The target is a bacterial antibiotic biosynthesis monooxygenase, or possibly one domain of it. The site is a mainly helical surface where leucines, an alanine, a proline and a phenylalanine lie among polar and charged residues.

Target sequence: MLAVLFEVTVATPHRQRYLDLAALLRPQLDTIPGFISIKRFQSLTDSNRVLSLSWWENEHAISQWRQFEAHRMAQSEGKAQLFDGYRIHICEVVRQHEFQRSTRSEPAS

Starting binder, an 86-residue miniprotein: SRKERIEERLKEFKKSFKKKYKSVKKVEYRVEGNNIYIRVAARDGSVKLPDILLSLFNHLHKVISGIKDVEAKKKGYTFNIRIELQ

The binder's second helix runs across the site, presenting L49, P50, L53, L54, F57 and H61. In the following loop, the backbones of G66 and I67 hydrogen-bond to the target's D20, while V70, A72 and I83 reach the target from two strands. Each design is made from, and compared with, the best so far, called the parent. All structures and binding effects here are computed rather than measured, so however reasonable they look, they remain predictions.

The first design carries F57N, which is expected to help. The phenylalanine lies against the target's R17, D20, L21 and L24. Asparagine keeps only the two leucines, and the binder's L53 loses touch with target L24. Contacts alone do not explain the gain, though the ring may be too bulky or too greasy for a spot bordered by charges. F57N is carried forward.

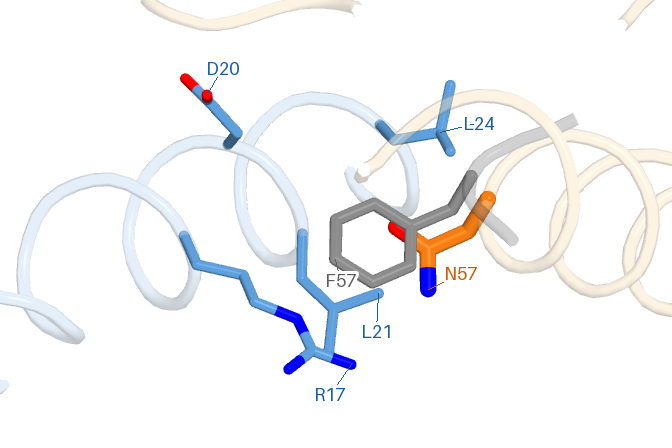
F57N beside target R17, D20, L21 and L24, with the old side chain gray, the new one orange and the target's residues blue. Dashes in these pictures mark polar contacts in a single prediction; some don't hold up in repeat predictions, and the text doesn't count them.

With L49K, L54D and S65P together, the modelled interaction gets much weaker, and the binder has no reliable placement. In the parent, L49 rests on the target's P27, L54 meets its L25 and R72, and S65 grazes its Q16 and D20. Charging two packing leucines could be costly, as could stiffening the loop with proline, but the effects cannot be separated.

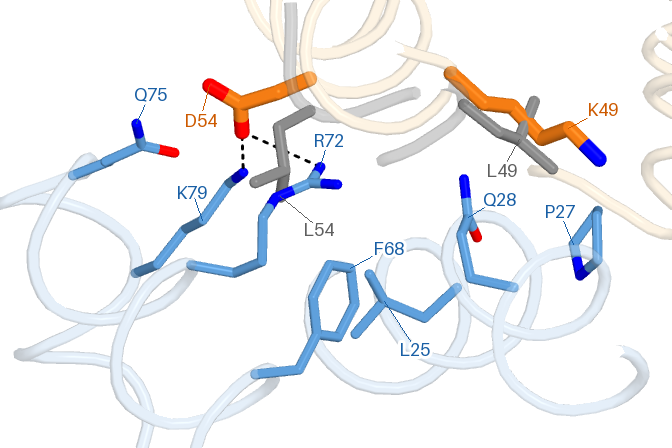
L54D and L49K, shown with target residues including L25, P27, Q28 and R72.

L49M underperforms the parent in silico. Leucine covers the target's P27, whereas methionine only brushes its Q28, and the binder's L53 comes away from target L25. Both side chains are hydrophobic, so the branched shape of leucine probably matters for sitting on the proline ring.

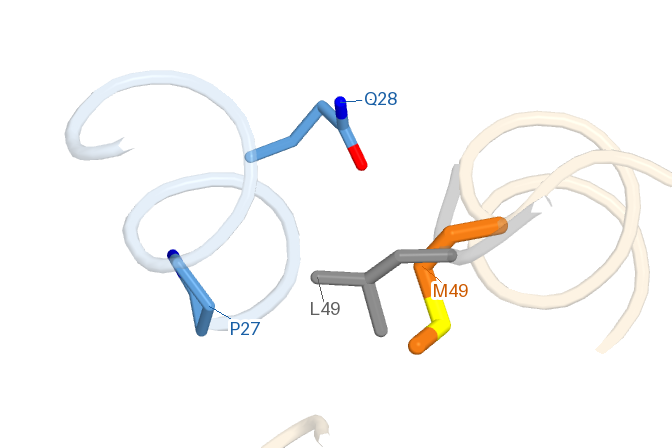
L49M near target P27 and Q28.

I67R is expected to hurt badly. The isoleucine packs against the target's D20 and A23 while its backbone bonds to D20. Arginine might seem a natural partner for an aspartate, yet no dependable binding arrangement emerges. A long, charged side chain presumably cannot replace the compact one that seats this loop.

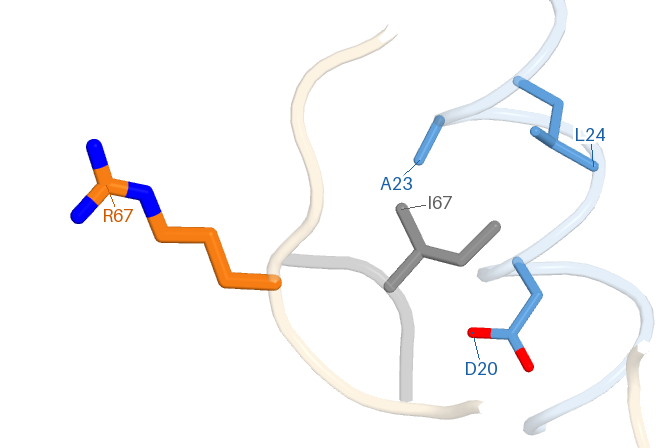
I67R with target D20, A23 and L24.

The modelled interaction also weakens sharply with V70F. Valine nestles against the target's A23, L24 and P27, and with phenylalanine the complex can no longer be modelled with confidence. The ring keeps the nonpolar character but probably needs more room than this spot offers.

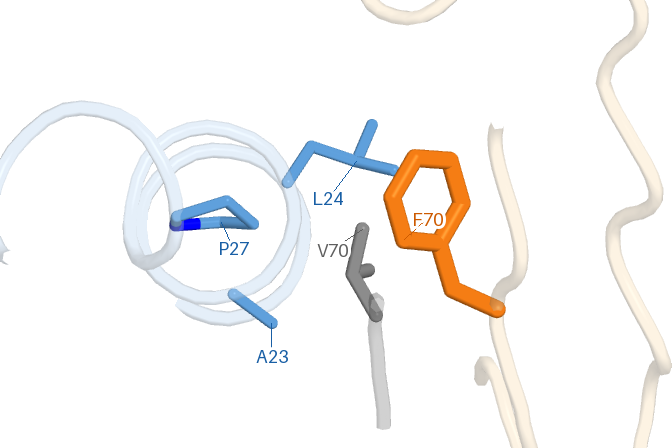
V70F with target A23, L24 and P27.

A design combining E4R, G66H and E71S outperforms the parent in silico. Position 4, in the first helix, has no lasting contact with the target before or after, and S71 gains only a glancing one with target P27. H66 keeps the backbone bond that glycine makes to the target's D20, and adds packing and a hydrogen bond with its Q16. That makes histidine a plausible contributor, although no edit is tested alone. All three pass into the new parent.

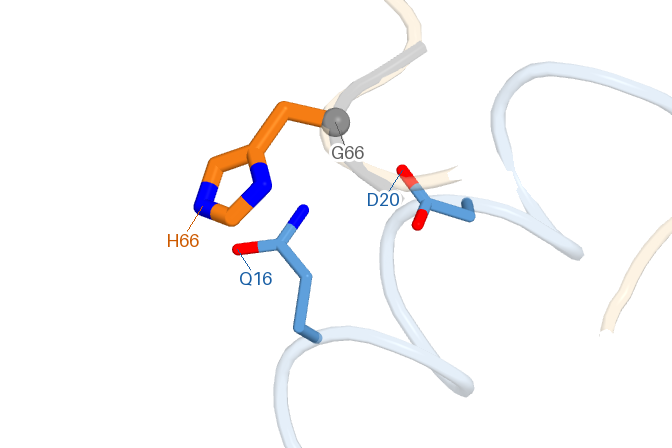
G66H beside target Q16 and D20.

S65R makes the modelled interaction weaker. Serine and arginine both merely skim the target's Q16 and D20, so the added positive charge finds no salt bridge. The contacts give no clear reason for the loss.

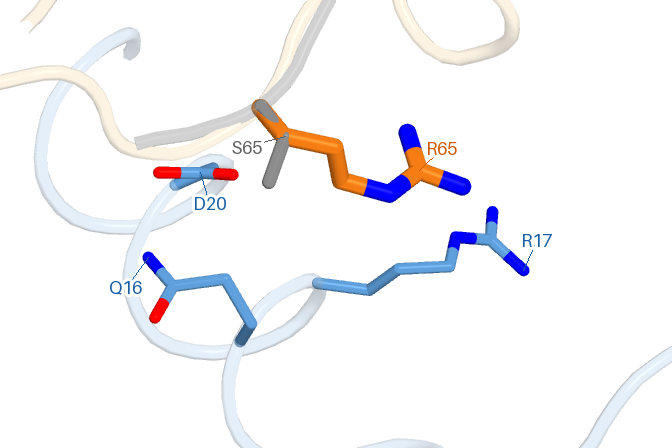
S65R near target Q16, R17 and D20.

L53I is expected to hurt. The side chain trades the target's L25 for its L24. Elsewhere, the binder's L54 picks up target Q75 and its I67 picks up target L24, while its N57 loses target L21. Isoleucine branches closer to the backbone than leucine and is less comfortable in a helix, which may shift the fit despite their equal size.

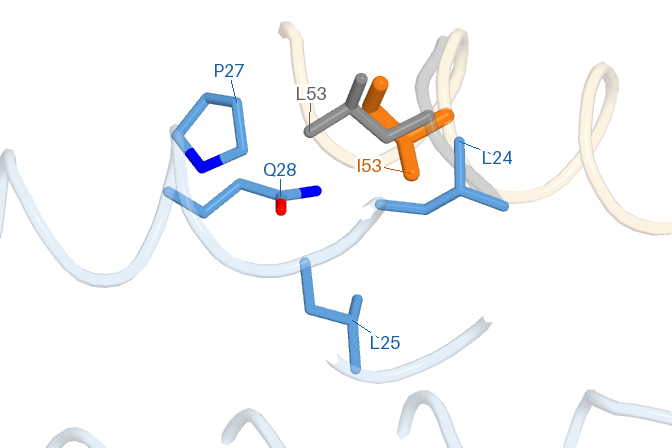
L53I among target L24, L25, P27 and Q28.

Made together, P50L, I67M and S71F underperform in silico. L50 retains proline's contacts with the target's Q28 and F68, reaches its H71 and forms a backbone hydrogen bond to Q28. M67 stays bonded to target D20 but exchanges A23 for L24, and F71, like serine, hardly meets target P27. A gain at one position could be hidden by a loss at another, so no single edit can be blamed.

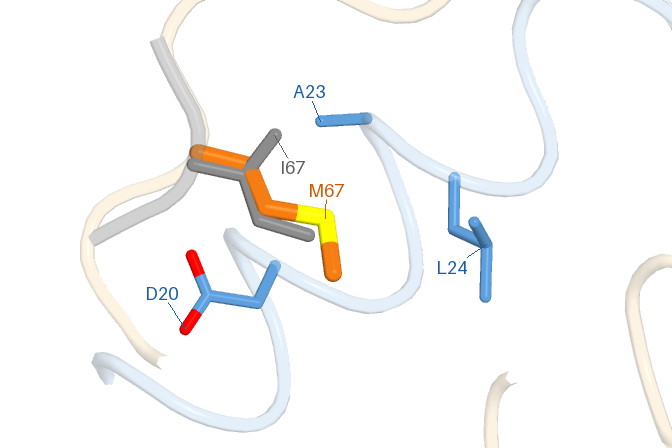
I67M with target D20, A23 and L24.

With L53N, the modelled interaction gets weaker. Asparagine gives up leucine's packing on the target's L25 for a hydrogen bond to the backbone of its L24, and the binder's I67 gains contact with that same L24. The new bond apparently does not repay the lost hydrophobic fit.

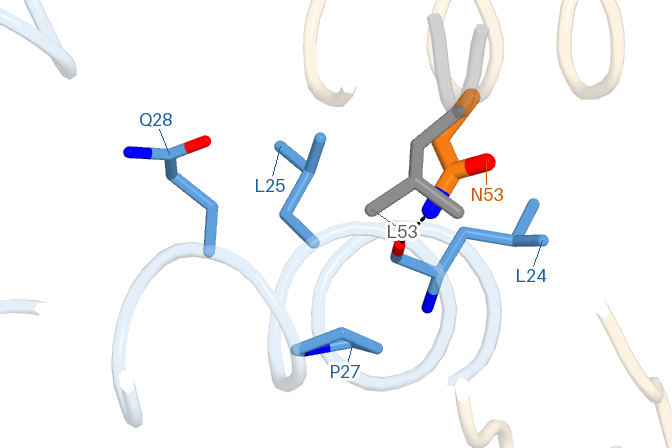
L53N among target L24, L25, P27 and Q28.

The combination of P50N, H61W and H66L is expected to hurt. N50 forms a backbone bond to the target's Q28 but lets go of its F68. W61 leans on target R17, which histidine only grazes in this parent. L66 still packs on target Q16 and bonds to D20 through its backbone, but loses the hydrogen bond to Q16, while the binder's S65 gains one to D20. The losses may outweigh the gains, though their shares are unknown.

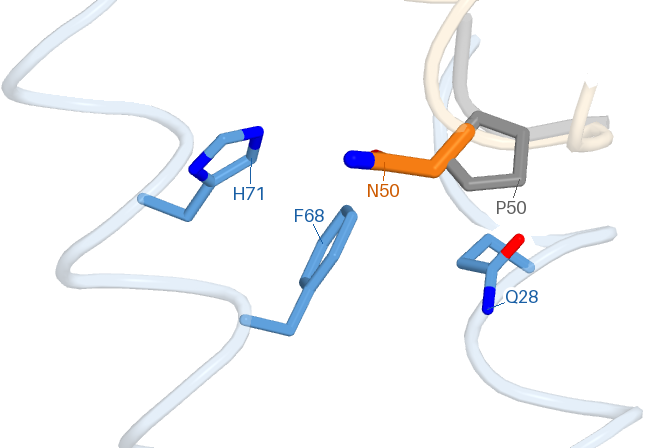
P50N near target Q28, F68 and H71.

A design with L49E, L53A and S65N underperforms the parent in silico. E49 leaves the target's P27 and barely reaches its Q28, A53 touches its L24 and L25, and N65 just brushes its Q16. The binder's P50, L54 and N57 gain contacts with target R72, L21 and R17 respectively, but its H66 loses the hydrogen bonds to target Q16 and D20. Such scattered changes suggest that the whole binder settles differently.

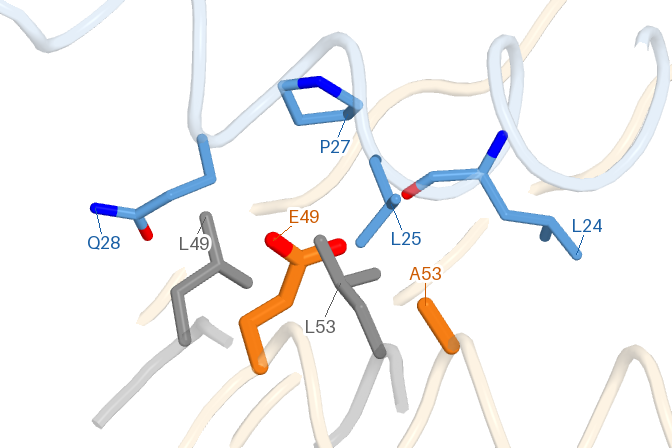
L53A and L49E with target L24, L25, P27 and Q28.

P50F makes the modelled interaction much stronger. Where proline touches only the target's Q28 and F68, phenylalanine also reaches its L25, H71 and R72. A backbone hydrogen bond to Q28 appears, and the binder's D51 now bonds to target H71. Leucine and asparagine at this position also make the backbone bond, so the distinctive benefit probably comes from the broad ring filling space among these side chains. P50F joins the parent.

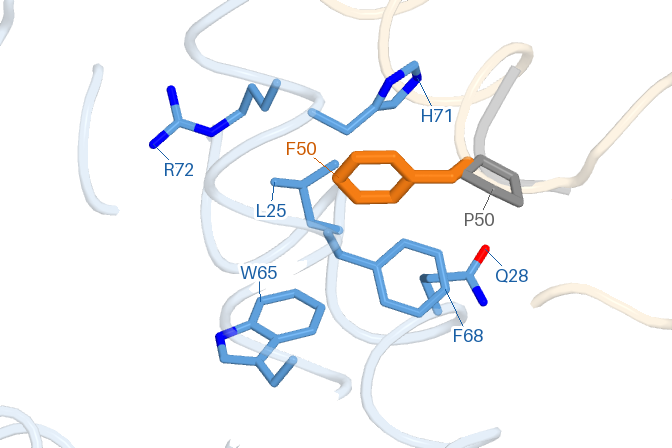
P50F with target L25, Q28, W65, F68, H71 and R72.

H61Q leaves the modelled interaction about the same. Histidine now packs against the target's R17, and glutamine hydrogen-bonds to it instead. The two ways of meeting the arginine seem roughly equivalent, and the parent keeps H61.

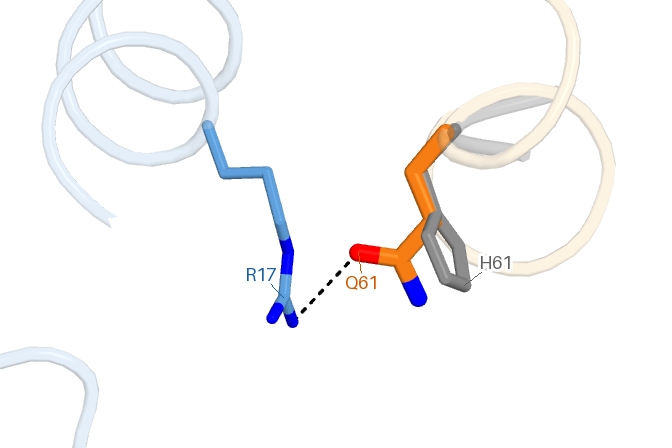
H61Q beside target R17.

On its own, L49E is expected to hurt a great deal. Glutamate only skims the target's P27 and Q28, where leucine rests firmly on P27. The binder also loses the bond from its D51 to target H71 and the packing of its L53 on target L25. As with methionine, the disturbance spreads, suggesting that L49 helps hold this end of the helix in place.

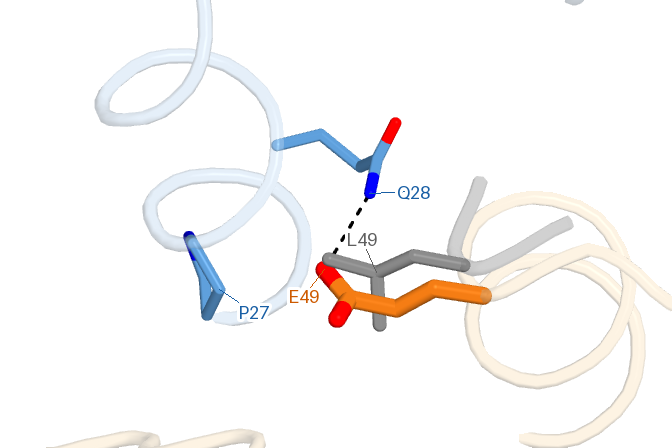
L49E near target P27 and Q28.

N57M underperforms the parent by a wide margin in silico. Methionine meets the target's L21 and L24 just as asparagine does, so the contacts do not account for the drop. Since phenylalanine also fares worse than asparagine, this position may prefer a short, polar side chain despite its leucine neighbours.

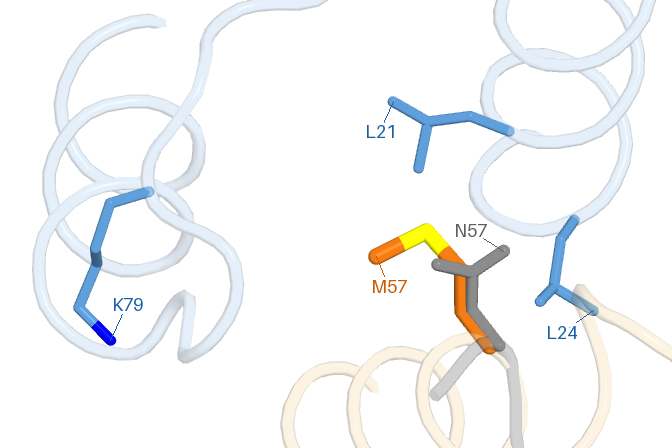
N57M with target L21, L24 and K79.

With L53Y, the modelled interaction becomes far weaker. In this parent the leucine fits against the target's L25 and P27, while the tyrosine version yields no trustworthy complex. The larger, rigid ring probably crowds a space shaped for leucine.

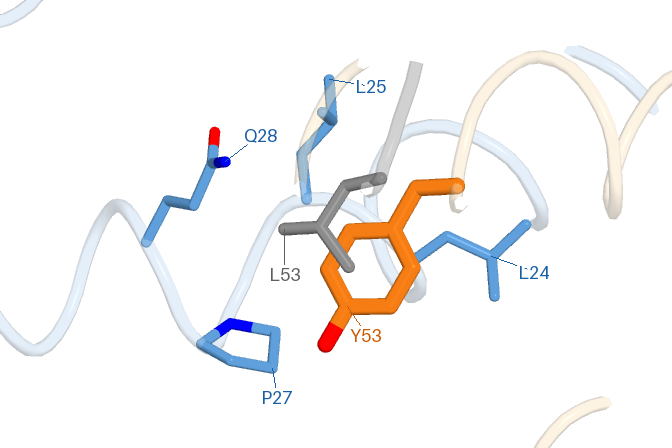
L53Y among target L24, L25, P27 and Q28.

The best design overall is the one produced by P50F, carrying E4R, P50F, F57N, G66H and E71S. It is predicted to bind far better than the starting binder, and its interface is modelled with confidence.

Final sequence: SRKRRIEERLKEFKKSFKKKYKSVKKVEYRVEGNNIYIRVAARDGSVKLFDILLSLNNHLHKVISHIKDVSAKKKGYTFNIRIELQ

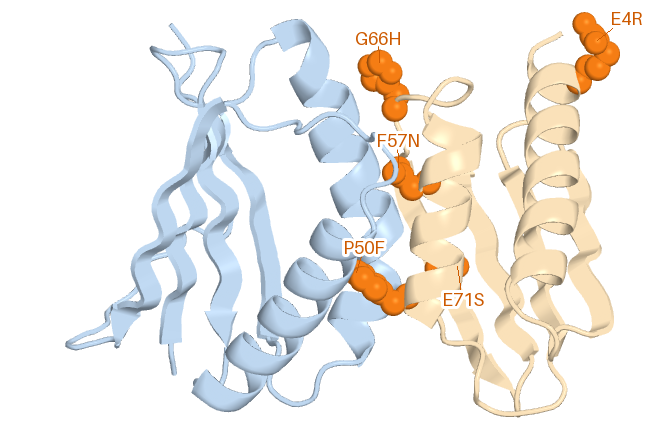
The whole final complex, with the target pale blue, the binder pale orange and the side chains that differ from the start as orange spheres.

For this target, the predictions favor closely fitted hydrophobic side chains over its A23, L24, L25 and P27. On the binder, that means leucine at 49 and 53, isoleucine at 67 and valine at 70, with A72 and I83 as untested support. The place for a large ring is binder position 50, where phenylalanine spans the target's L25, Q28, F68, H71 and R72, helped by the binder's D51 bonding to H71 and its L54 lying against R72.

Toward the target's Q16, R17 and D20, the predictions favor polar partners: asparagine at binder position 57, histidine or glutamine at 61, and a loop whose backbone at 66 and 67 bonds to D20. Histidine at 66 adds a bond to target Q16, though its benefit is seen only alongside other edits. The changes to avoid in the binder are charge at 49 or 67, arginine at 65, aromatic bulk at 53 or 70, and large hydrophobic residues at 57. Even mild substitutions for the leucines at 49 and 53 are predicted to weaken binding, so shape appears to matter there as much as hydrophobicity.